Changing an antibody Fv against an XRE-family helix-turn-helix domain

The target is the helix-turn-helix domain of an XRE-family DNA-binding transcriptional regulator from Pseudoxanthomonas. All structures and outcomes here come from computation, so they describe predicted binding and nothing measured. Numbering is sequential along each chain.

Target: MVKVSDTLGKRLLQARSASGMTQGELAEAVGITQPSYSALERDISKSTSKIGSLARLLGVDAYWLETGEGAMRRSGLSEALTDYALPPETRRILHSLGKMTERKRKALLELISYSE

Starting design: VH: EVQLQESGPSLVKPSQTLSLTCSVTGDSITYYSNSWIRKFPGNKLEYMGYINHYGETYYHPSLKSRISITRDTSKNQYYLQLNSVTTEDTATYYCASNGSGVWGAGTTVTVSS VL: DIVLTQSPATLSVTPGDSVSLSCRASQSVYEELHWYQQKSHESPRLLIKYADILESGIPSRFSGSGSGTDFTLSINSVETEDFGMYFCQQSQESTSTFGGGTKLEIK

Predicted complex (target, then binder):
């Protein structure tokens, strides 16, 4: 019962491989250098303040990415919400939030919260 | 397990559009970046482009003016469209799932009058 | 474009021999280098990903090493099923490229 390769770096590599993003693209999107990002994937750097941004860009659950616990992807977050009779613009917002960078997502969520 | 299968015509005339379909089973195409690769006569491989898990695309610069990769998540399929083909586009075309490392069996397309 | 140069172009061996195949990149690709096997009339099969990670289901006689510009695929005690073409691929850039291949053939 040996858990080989269950590290933040390995989970990052798994998620990035699935996403098709290069190290350079991902590093630029979260505002770090490619060597700094590479160090995370190689387990030279053990942590980062960018977990939330990385998880969103890679389309994975942030808790799983940080800890290895739970599922890599929440099953159909956008799909589960669209299965319910939500207004069309609400479904588009939720879907778009799942595909946005952290910066765009945060801005949009702030906008939604002010519309009360 | 993920399985991929290419389908489409085996013969296309010059100047026409080549259209291929990749049918995927075993996992949702939204879980992976999905690619098209071709192998020319003489065993040279060319990475043509991909559609990522969000549906965003990347194309090889030499093909960018002629290529389109799209998907239909409800059918779990993704597609290659290559416009204005010439005999130089004769190749075996593969679809591949980056995250799973799995390739389709390939389909040979000949561009000839 | 990053050019990958594979050598030798052909490698003739007897089953049981151990061999090394070389892939050299024209600029650093970090560990973003992958190895595939392709036999006649078959699709490529991923062997090694990210320089040294063995793909699930691939025999342990295959291994990879290297980083930056110089990479090696090693096969310890070649079996008859191992003959065929071997390609390296870089994914450091979105414009991914392949090497020209090494043919592993029976002596």
């Amino acid at each position: 019962m040996v858990k080989v390769s269950d590290t933040l770096g390995k989970r990052l590599l798994q998620a990035r491989s699935a996403s098709g993003m290069t190290q350079g693209e991902l590093a630029e999107a979260v505002g770090i250098t490619q060597p700094s990002y590479s160090a995370l994937e190689r387990d030279i750097s053990k942590s980062t303040s960018k977990i939330g941004s990385l998880a969103r860009l890679l389309g994975v659950d942030a808790y799983w990415l940080e800890t290895g616990e739970g599922a890599m992807r929440r099953s159909g977050l956008s799909e589960a919400l669209t299965d319910y009779a939500l207004p069309p613009e609400t479904r588009r917002i939720l879907h778009s939030l799942g595909k946005m960078t952290e910066r765009k997502r945060k801005a949009l969520l702030e906008l939604i919260s002010y519309s009360e | 397990e993920v399985q991929l299968q290419e389908s489409g015509p085996s013969l296309v005339k010059p100047s026409q559009t080549l259209s291929l379909t990749c049918s995927v089973t075993g996992d949702s195409i939204t879980y992976y970046s999905n690619s098209w690769i071709r192998k020319f006569p003489g065993n040279k491989l060319e990475y043509m482009g991909y559609i990522n898990h969000y549906g965003e695309t990347y194309y090889h610069p030499s093909l960018k003016s002629r290529i389109s990769i799209t998907r239909d998540t409800s059918k779990n399929q993704y597609y290659l469209q290559l416009n204005s083909v010439t005999t130089e586009d004769t190749a075996t075309y593969y679809c591949a799932s980056n995250g799973s490392g799995v390739w389709g069996a390939g389909t040979t397309v000949t561009v000839s009058s | 474009d990053i050019v990958l140069t594979q050598s030798p172009a052909t490698l003739s061996v007897t089953p049981g021999d151990s061999v090394s195949l070389s892939c050299r990149a024209s600029q650093s690709v970090y560990e973003e280098l992958h190895w595939y096997q392709q036999k006649s009339h078959e699709s490529p099969r991923l062997l090694i990903k990210y320089a040294d990670i063995l793909e699930s289901g691939i025999p342990s006689r295959f291994s990879g090493s290297g980083s930056g510009t110089d990479f090696t695929l090693s096969i310890n005690s070649v079996e008859t099923e191992d003959f065929g073409m071997y390609f390296c691929q870089q994914s450091q850039e979105s414009t991914s490229t392949f090497g020209g291949g090494t043919k592993l053939e029976i002596k």

On the heavy chain, Tyr31 lies against target Arg73, Tyr32 and Ser33 meet target Ala18, His53 rests on target Ser19, and Tyr54 hydrogen bonds to the target's Arg56 backbone. On the light chain, Glu31 and Glu32 form salt bridges with target Arg42 and Arg16, respectively, while Tyr50 covers target Leu13 and Ser17. Light Tyr30 and Gln92 meet target Gln34, and light Ser94 hydrogen bonds to target Glu25. This design is the current lead.

Trial 1 changes heavy tyrosine 31 to phenylalanine, heavy histidine 53 to asparagine and light isoleucine 53 to valine, and is expected to hurt badly. The old residues touched target Arg73, Ser19 and, faintly, Leu13. The variant cannot be placed reliably, leaving the cause unknown.

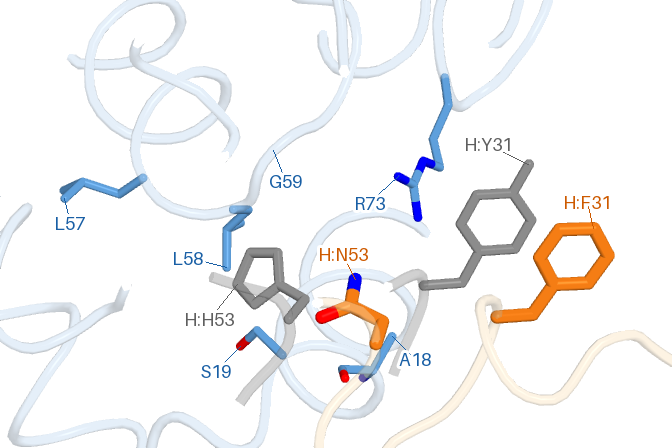
Heavy histidine 53 to asparagine and tyrosine 31 to phenylalanine near target Ser19 and Arg73, with old side chains gray, new ones orange and target residues blue. The close-ups each come from a single predicted structure, whose polar contacts are dashed; a bond that most other predictions lack is treated as absent in the text.

Trial 2 changes heavy serine 33 to histidine, heavy asparagine 52 to leucine and light tyrosine 50 to valine. Predicted affinity stays about level, and the current lead stands. The binder shifts: heavy His33 bonds to the target backbone at Ser19 and Gly20 instead of Ala18, while heavy Leu52 finds no lasting partner. Light Val50 trades the ring's contacts for a backbone hydrogen bond to target Arg42. Gains and losses may cancel.

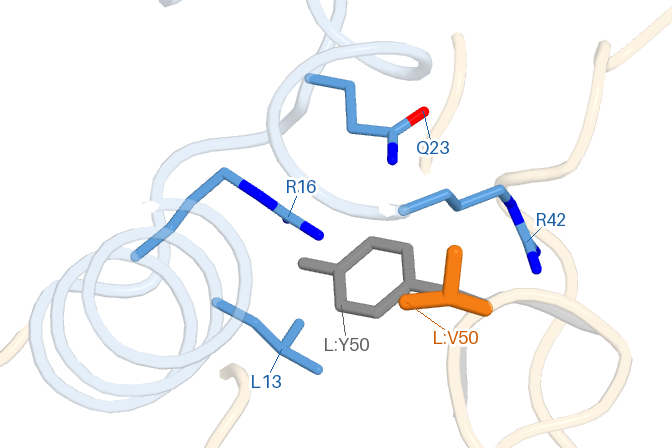
Light tyrosine 50 to valine near target Leu13 and Arg42, with the old binder overlaid on the new pose.

Trial 3 changes heavy tyrosine 31 to histidine, light glutamate 93 to serine and light serine 94 to lysine. Together they are expected to enhance affinity, and the variant becomes the current lead. Heavy His31 preserves the contacts with target Arg73, and light 93 still only brushes target Thr22. Light Lys94 replaces a hydrogen bond to target Glu25 with packing and a salt bridge. That charge pairing is a plausible benefit, though it is not tested alone.

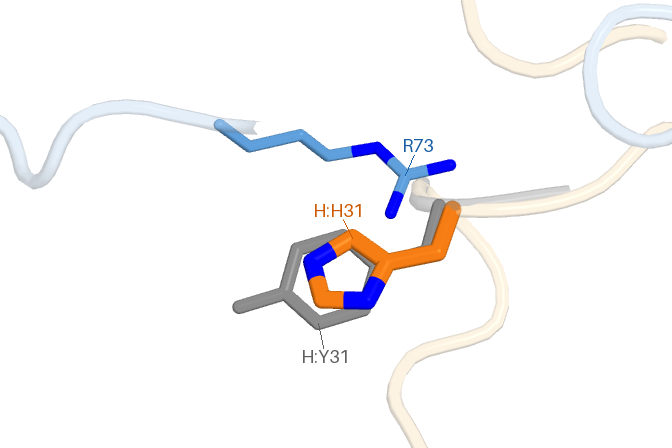
Heavy tyrosine 31 to histidine beside target Arg73.

Trial 4 changes heavy glycine 99 to isoleucine, light tyrosine 30 to histidine and light aspartate 52 to tryptophan. A large loss of affinity is expected, and no dependable pose emerges. In the current lead, light Asp52 forms a salt bridge with target Arg42, which tryptophan cannot reproduce. Light Tyr30 lies against target Gln34 and Pro35, and heavy Gly99 grazes target Ser17 and Ala18.

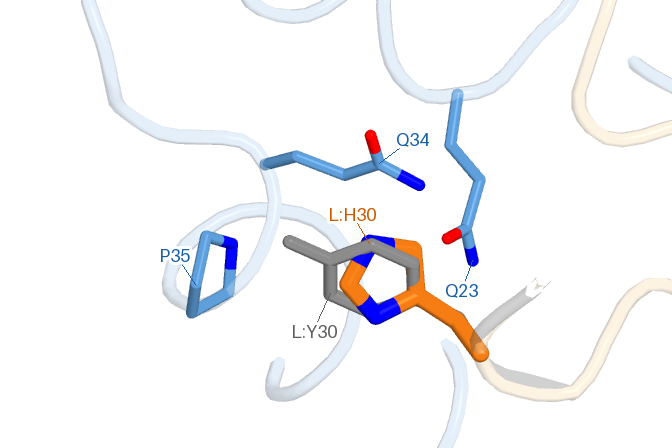
Light tyrosine 30 to histidine near target Gln34 and Pro35, overlaid on the earlier pose.

Trial 5 changes heavy tyrosine 32 to glycine, light aspartate 52 to glutamine and light serine 91 to glycine, which is expected to hurt greatly. Heavy 32 gives up its packing on target Ala18, and neutral light Gln52 loses target Arg42. Light 91 remains marginal, while light Tyr50 loses its bond to target Ser17. The missing ring and charge could both matter.

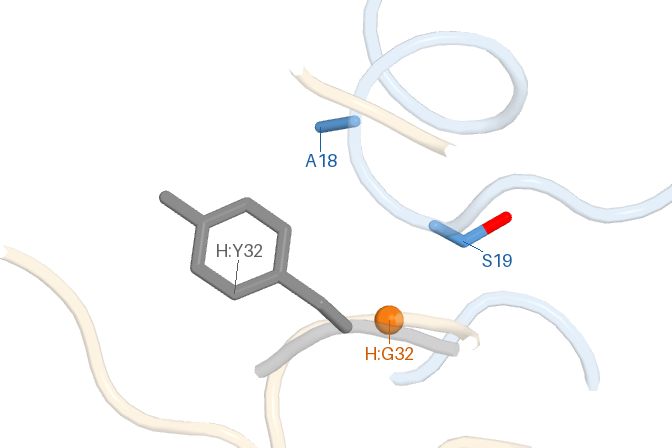
Heavy tyrosine 32 to glycine near target Ala18 and Ser19, with the old binder overlaid on the new pose.

Trial 6 changes light tyrosine 30 to threonine, tyrosine 50 to phenylalanine and glutamine 92 to lysine. These are expected to reduce affinity sharply. The pose is too uncertain to read. Light Tyr30 and Gln92 both held target Gln34, so disturbing them together may be costly. Light Phe50 also lacks the hydroxyl available for bonding to target Ser17.

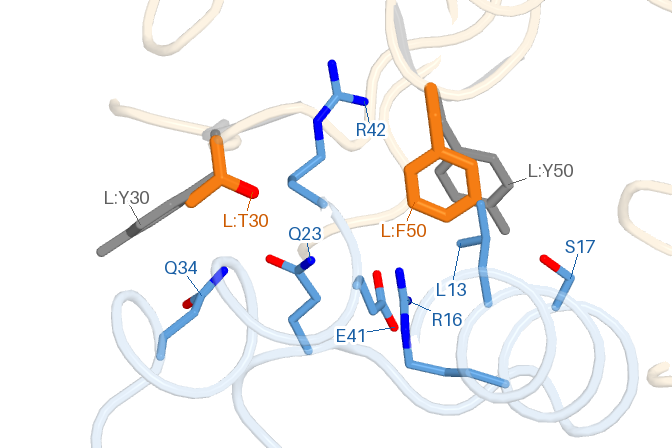
Light tyrosine 50 to phenylalanine and tyrosine 30 to threonine near target Ser17 and Gln34, overlaid on the earlier pose.

Trial 7 changes heavy glycine 99 to lysine, light glutamate 31 to tyrosine and light glutamate 32 to isoleucine, and is expected to hurt severely. In the current lead, light Glu31 engages target Ser38 and Arg42, while light Glu32 engages target Arg16 and Gln23. No reliable pose remains, perhaps because the variant removes negative charge and adds positive charge opposite an arginine-bearing surface.

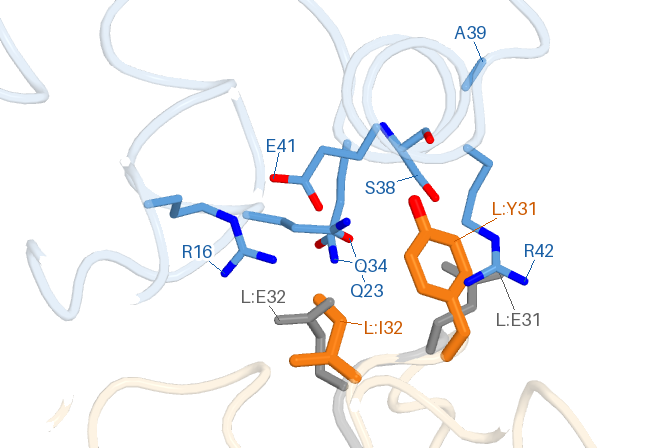
Light glutamate 31 to tyrosine and glutamate 32 to isoleucine near target Arg16, Gln23 and Arg42, overlaid on the earlier pose.

Trial 8 changes heavy histidine 53 to asparagine, light serine 91 to asparagine and light lysine 94 to glutamine. Affinity is expected to fall steeply, with the placement unresolved. Glutamine cannot keep the salt bridge to target Glu25, and heavy 53 loses the ring that rested on target Ser19. Trial 1 shares that asparagine, which casts suspicion on it without isolating it.

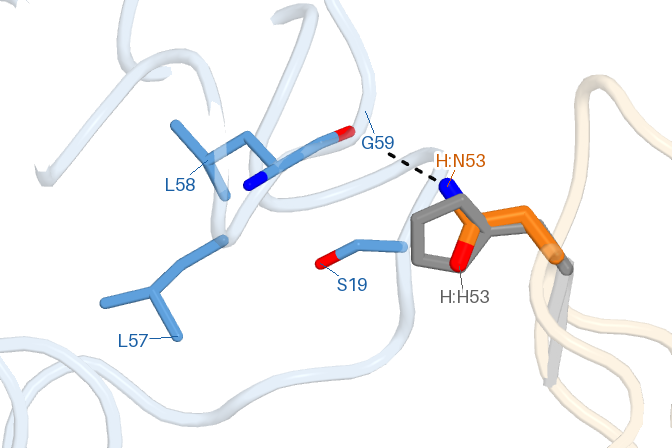
Heavy histidine 53 to asparagine near target Ser19 and Leu58.

Trial 9 changes heavy tyrosine 54 to leucine, light isoleucine 53 to phenylalanine and light serine 91 to glycine. The combination is expected to reduce affinity. Light Phe53 packs more fully on target Leu13, but the binder moves, and heavy Leu54 loses the bond to the target's Arg56 backbone without finding another contact. The added packing apparently does not compensate.

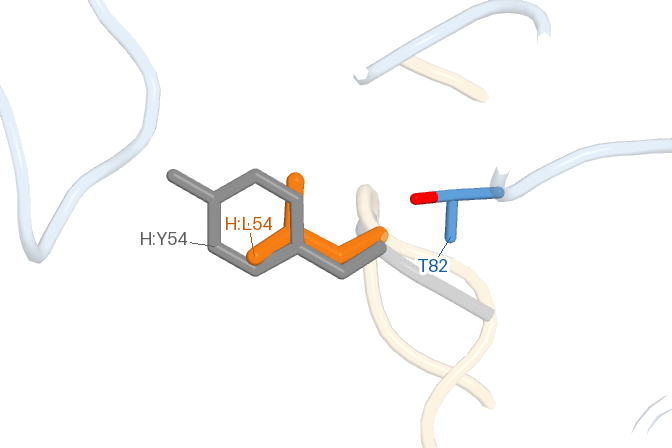
Heavy tyrosine 54 to leucine with target Thr82, the old binder overlaid on the new pose.

Trial 10 changes light tyrosine 30 to histidine and glutamate 31 to lysine, and a major drop in affinity is expected. The complex has no trustworthy pose. Lysine puts a positive charge where glutamate lay against target Arg42, so repulsion is plausible, although the smaller ring beside target Gln34 and Pro35 may contribute.

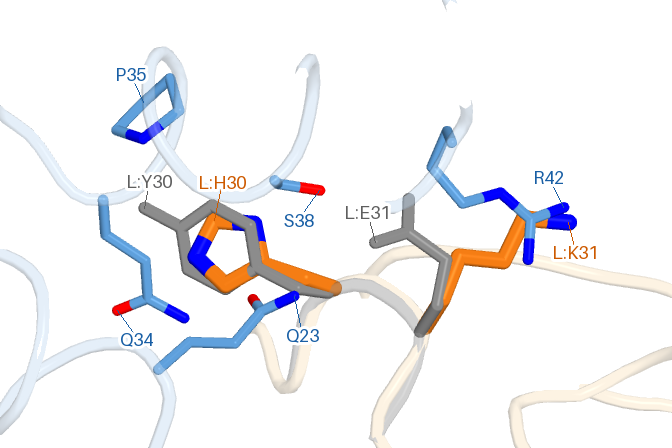
Light glutamate 31 to lysine and tyrosine 30 to histidine near target Gln34, Pro35 and Arg42, overlaid on the earlier pose.

Trial 11 changes heavy tyrosine 54 to tryptophan, light tyrosine 30 to glutamine and light glutamine 92 to threonine. This is expected to hurt considerably. In a shifted pose, heavy Trp54 swaps the bond to target Arg56 for packing on target Leu57. Light Gln30 hydrogen bonds to target Gln34, but light Thr92 no longer does, and light Glu31 stops packing on target Arg42. The new bond seems a poor substitute for the ring's broad contact.

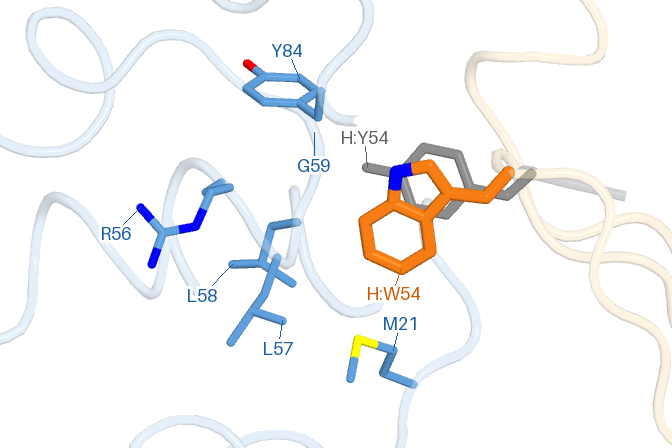
Heavy tyrosine 54 to tryptophan near target Arg56 and Leu57.

Trial 12 changes heavy glycine 99 to alanine, light glutamine 92 to serine and light serine 93 to methionine, which is expected to reduce affinity greatly. The shorter light Ser92 loses the hydrogen bond to target Gln34, while heavy Ala99 and light Met93 only skim the target. Heavy His31 also loses its packing on target Arg73, and heavy Tyr54 its bond to target Arg56. Local contacts do not explain these distant losses.

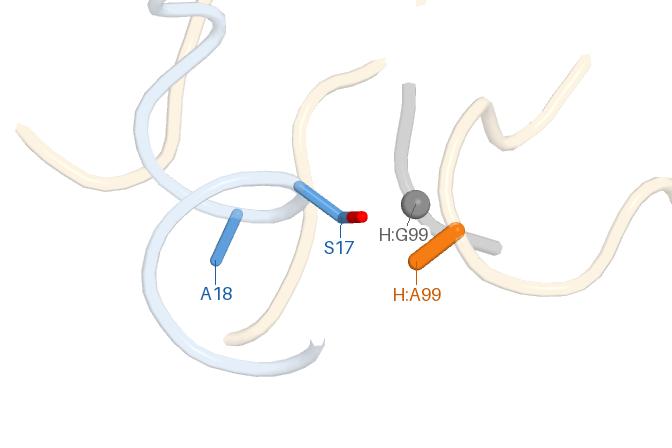
Heavy glycine 99 to alanine near target Ser17 and Ala18.

Trial 13 changes heavy asparagine 98 to tyrosine, heavy glycine 99 to arginine and light aspartate 52 to tyrosine. The set is expected to hurt a great deal. Heavy Arg99 bonds to the target's Met21 backbone but approaches the like-charged target Arg16, and heavy Tyr98 hardly makes contact. Light Tyr52 packs on target Arg42 without a salt bridge. The binder shifts, and heavy His31 and Tyr32 lose their packing. Added bulk and poorer charge matching may both be responsible.

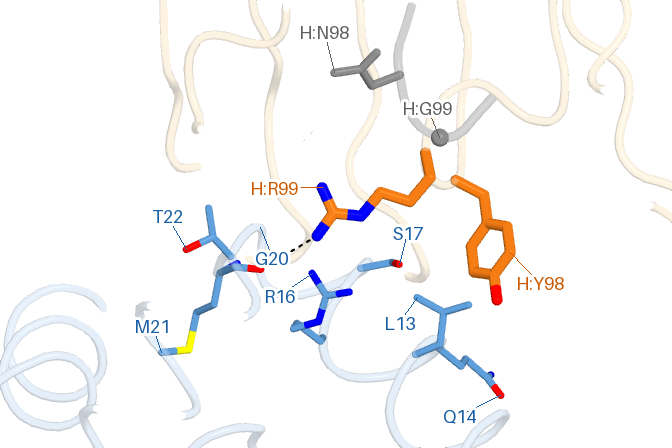
Heavy glycine 99 to arginine and asparagine 98 to tyrosine near target Arg16, Ser17 and Met21.

Trial 14 changes heavy serine 33 to alanine and light serine 96 to phenylalanine. The pair is expected to help, and becomes the current lead. Heavy Ala33 retains the bond to target Ala18, which joins two backbones and needs no hydroxyl. Light Phe96 just reaches target Gly20. Heavy Tyr50, His53 and Tyr54 gain bonds to the target backbone at Gly20, Ser19 and Leu57, respectively, suggesting a closer fit.

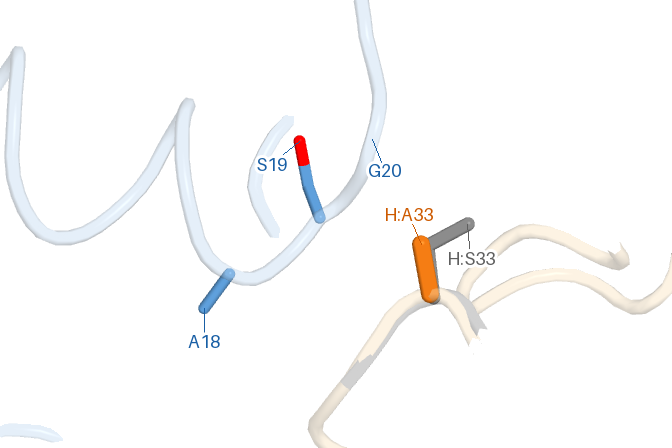
Heavy serine 33 to alanine beside target Ala18, Ser19 and Gly20.

Trial 15 changes heavy tyrosine 54 to phenylalanine, light valine 29 to isoleucine and light tyrosine 50 to serine. Affinity is expected to improve, so these changes are kept. Heavy Phe54 gives up its hydrogen bonds but still packs on target Leu57. Light Ser50 leaves target Leu13 and Ser17 while keeping a backbone bond to target Arg42, and light 29 stays off the interface. Heavy His53 gains packing on target Leu58, and light Glu31 bonds to target Gln23, though it nears the like-charged target Glu41. Better seating of these neighbors may outweigh the losses.

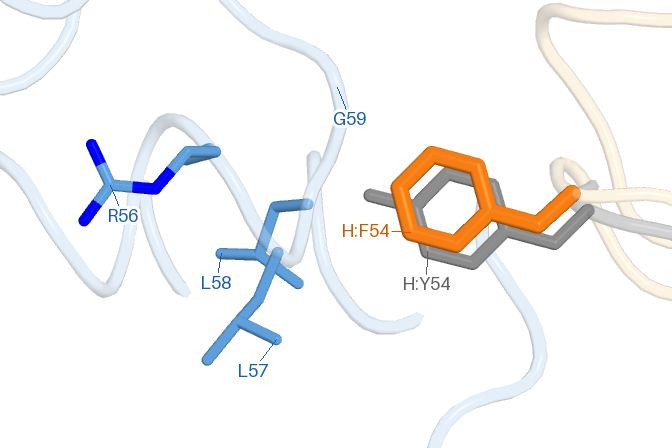
Heavy tyrosine 54 to phenylalanine near target Arg56, Leu57 and Leu58.

The best design is that of trial 15, which also carries the changes from trials 3 and 14. Its interface is confidently modelled, and it is expected to bind far better than the start.

Final design: VH: EVQLQESGPSLVKPSQTLSLTCSVTGDSITHYANSWIRKFPGNKLEYMGYINHFGETYYHPSLKSRISITRDTSKNQYYLQLNSVTTEDTATYYCASNGSGVWGAGTTVTVSS VL: DIVLTQSPATLSVTPGDSVSLSCRASQSIYEELHWYQQKSHESPRLLIKSADILESGIPSRFSGSGSGTDFTLSINSVETEDFGMYFCQQSQSKTFTFGGGTKLEIK

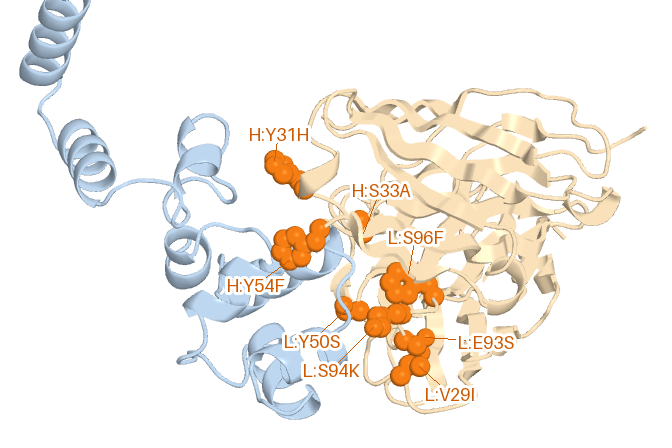
The final complex, with the target pale blue, the binder pale orange and side chains that differ from the start as orange spheres.

Because changes came in groups, individual preferences remain inferences. On the heavy chain, the predictions favor histidine at 31 against target Arg73, tyrosine at 32 on target Ala18, and a small residue at 33 bonding through its backbone. They favor heavy His53 among target Ser19, Met21, Leu57 and Leu58, and heavy Phe54 on target Leu57.

On the light chain, they favor acidic residues at 31, 32 and 52 facing target Arg16 and Arg42, with Tyr30 and Gln92 holding target Gln34. Light 50 can be small. Light Lys94 suits target Glu25, although the final model shows only packing there. The predictions argue against removing those light-chain acids, replacing light Tyr30 or Gln92, putting asparagine at heavy 53, or adding a side chain to heavy Gly99.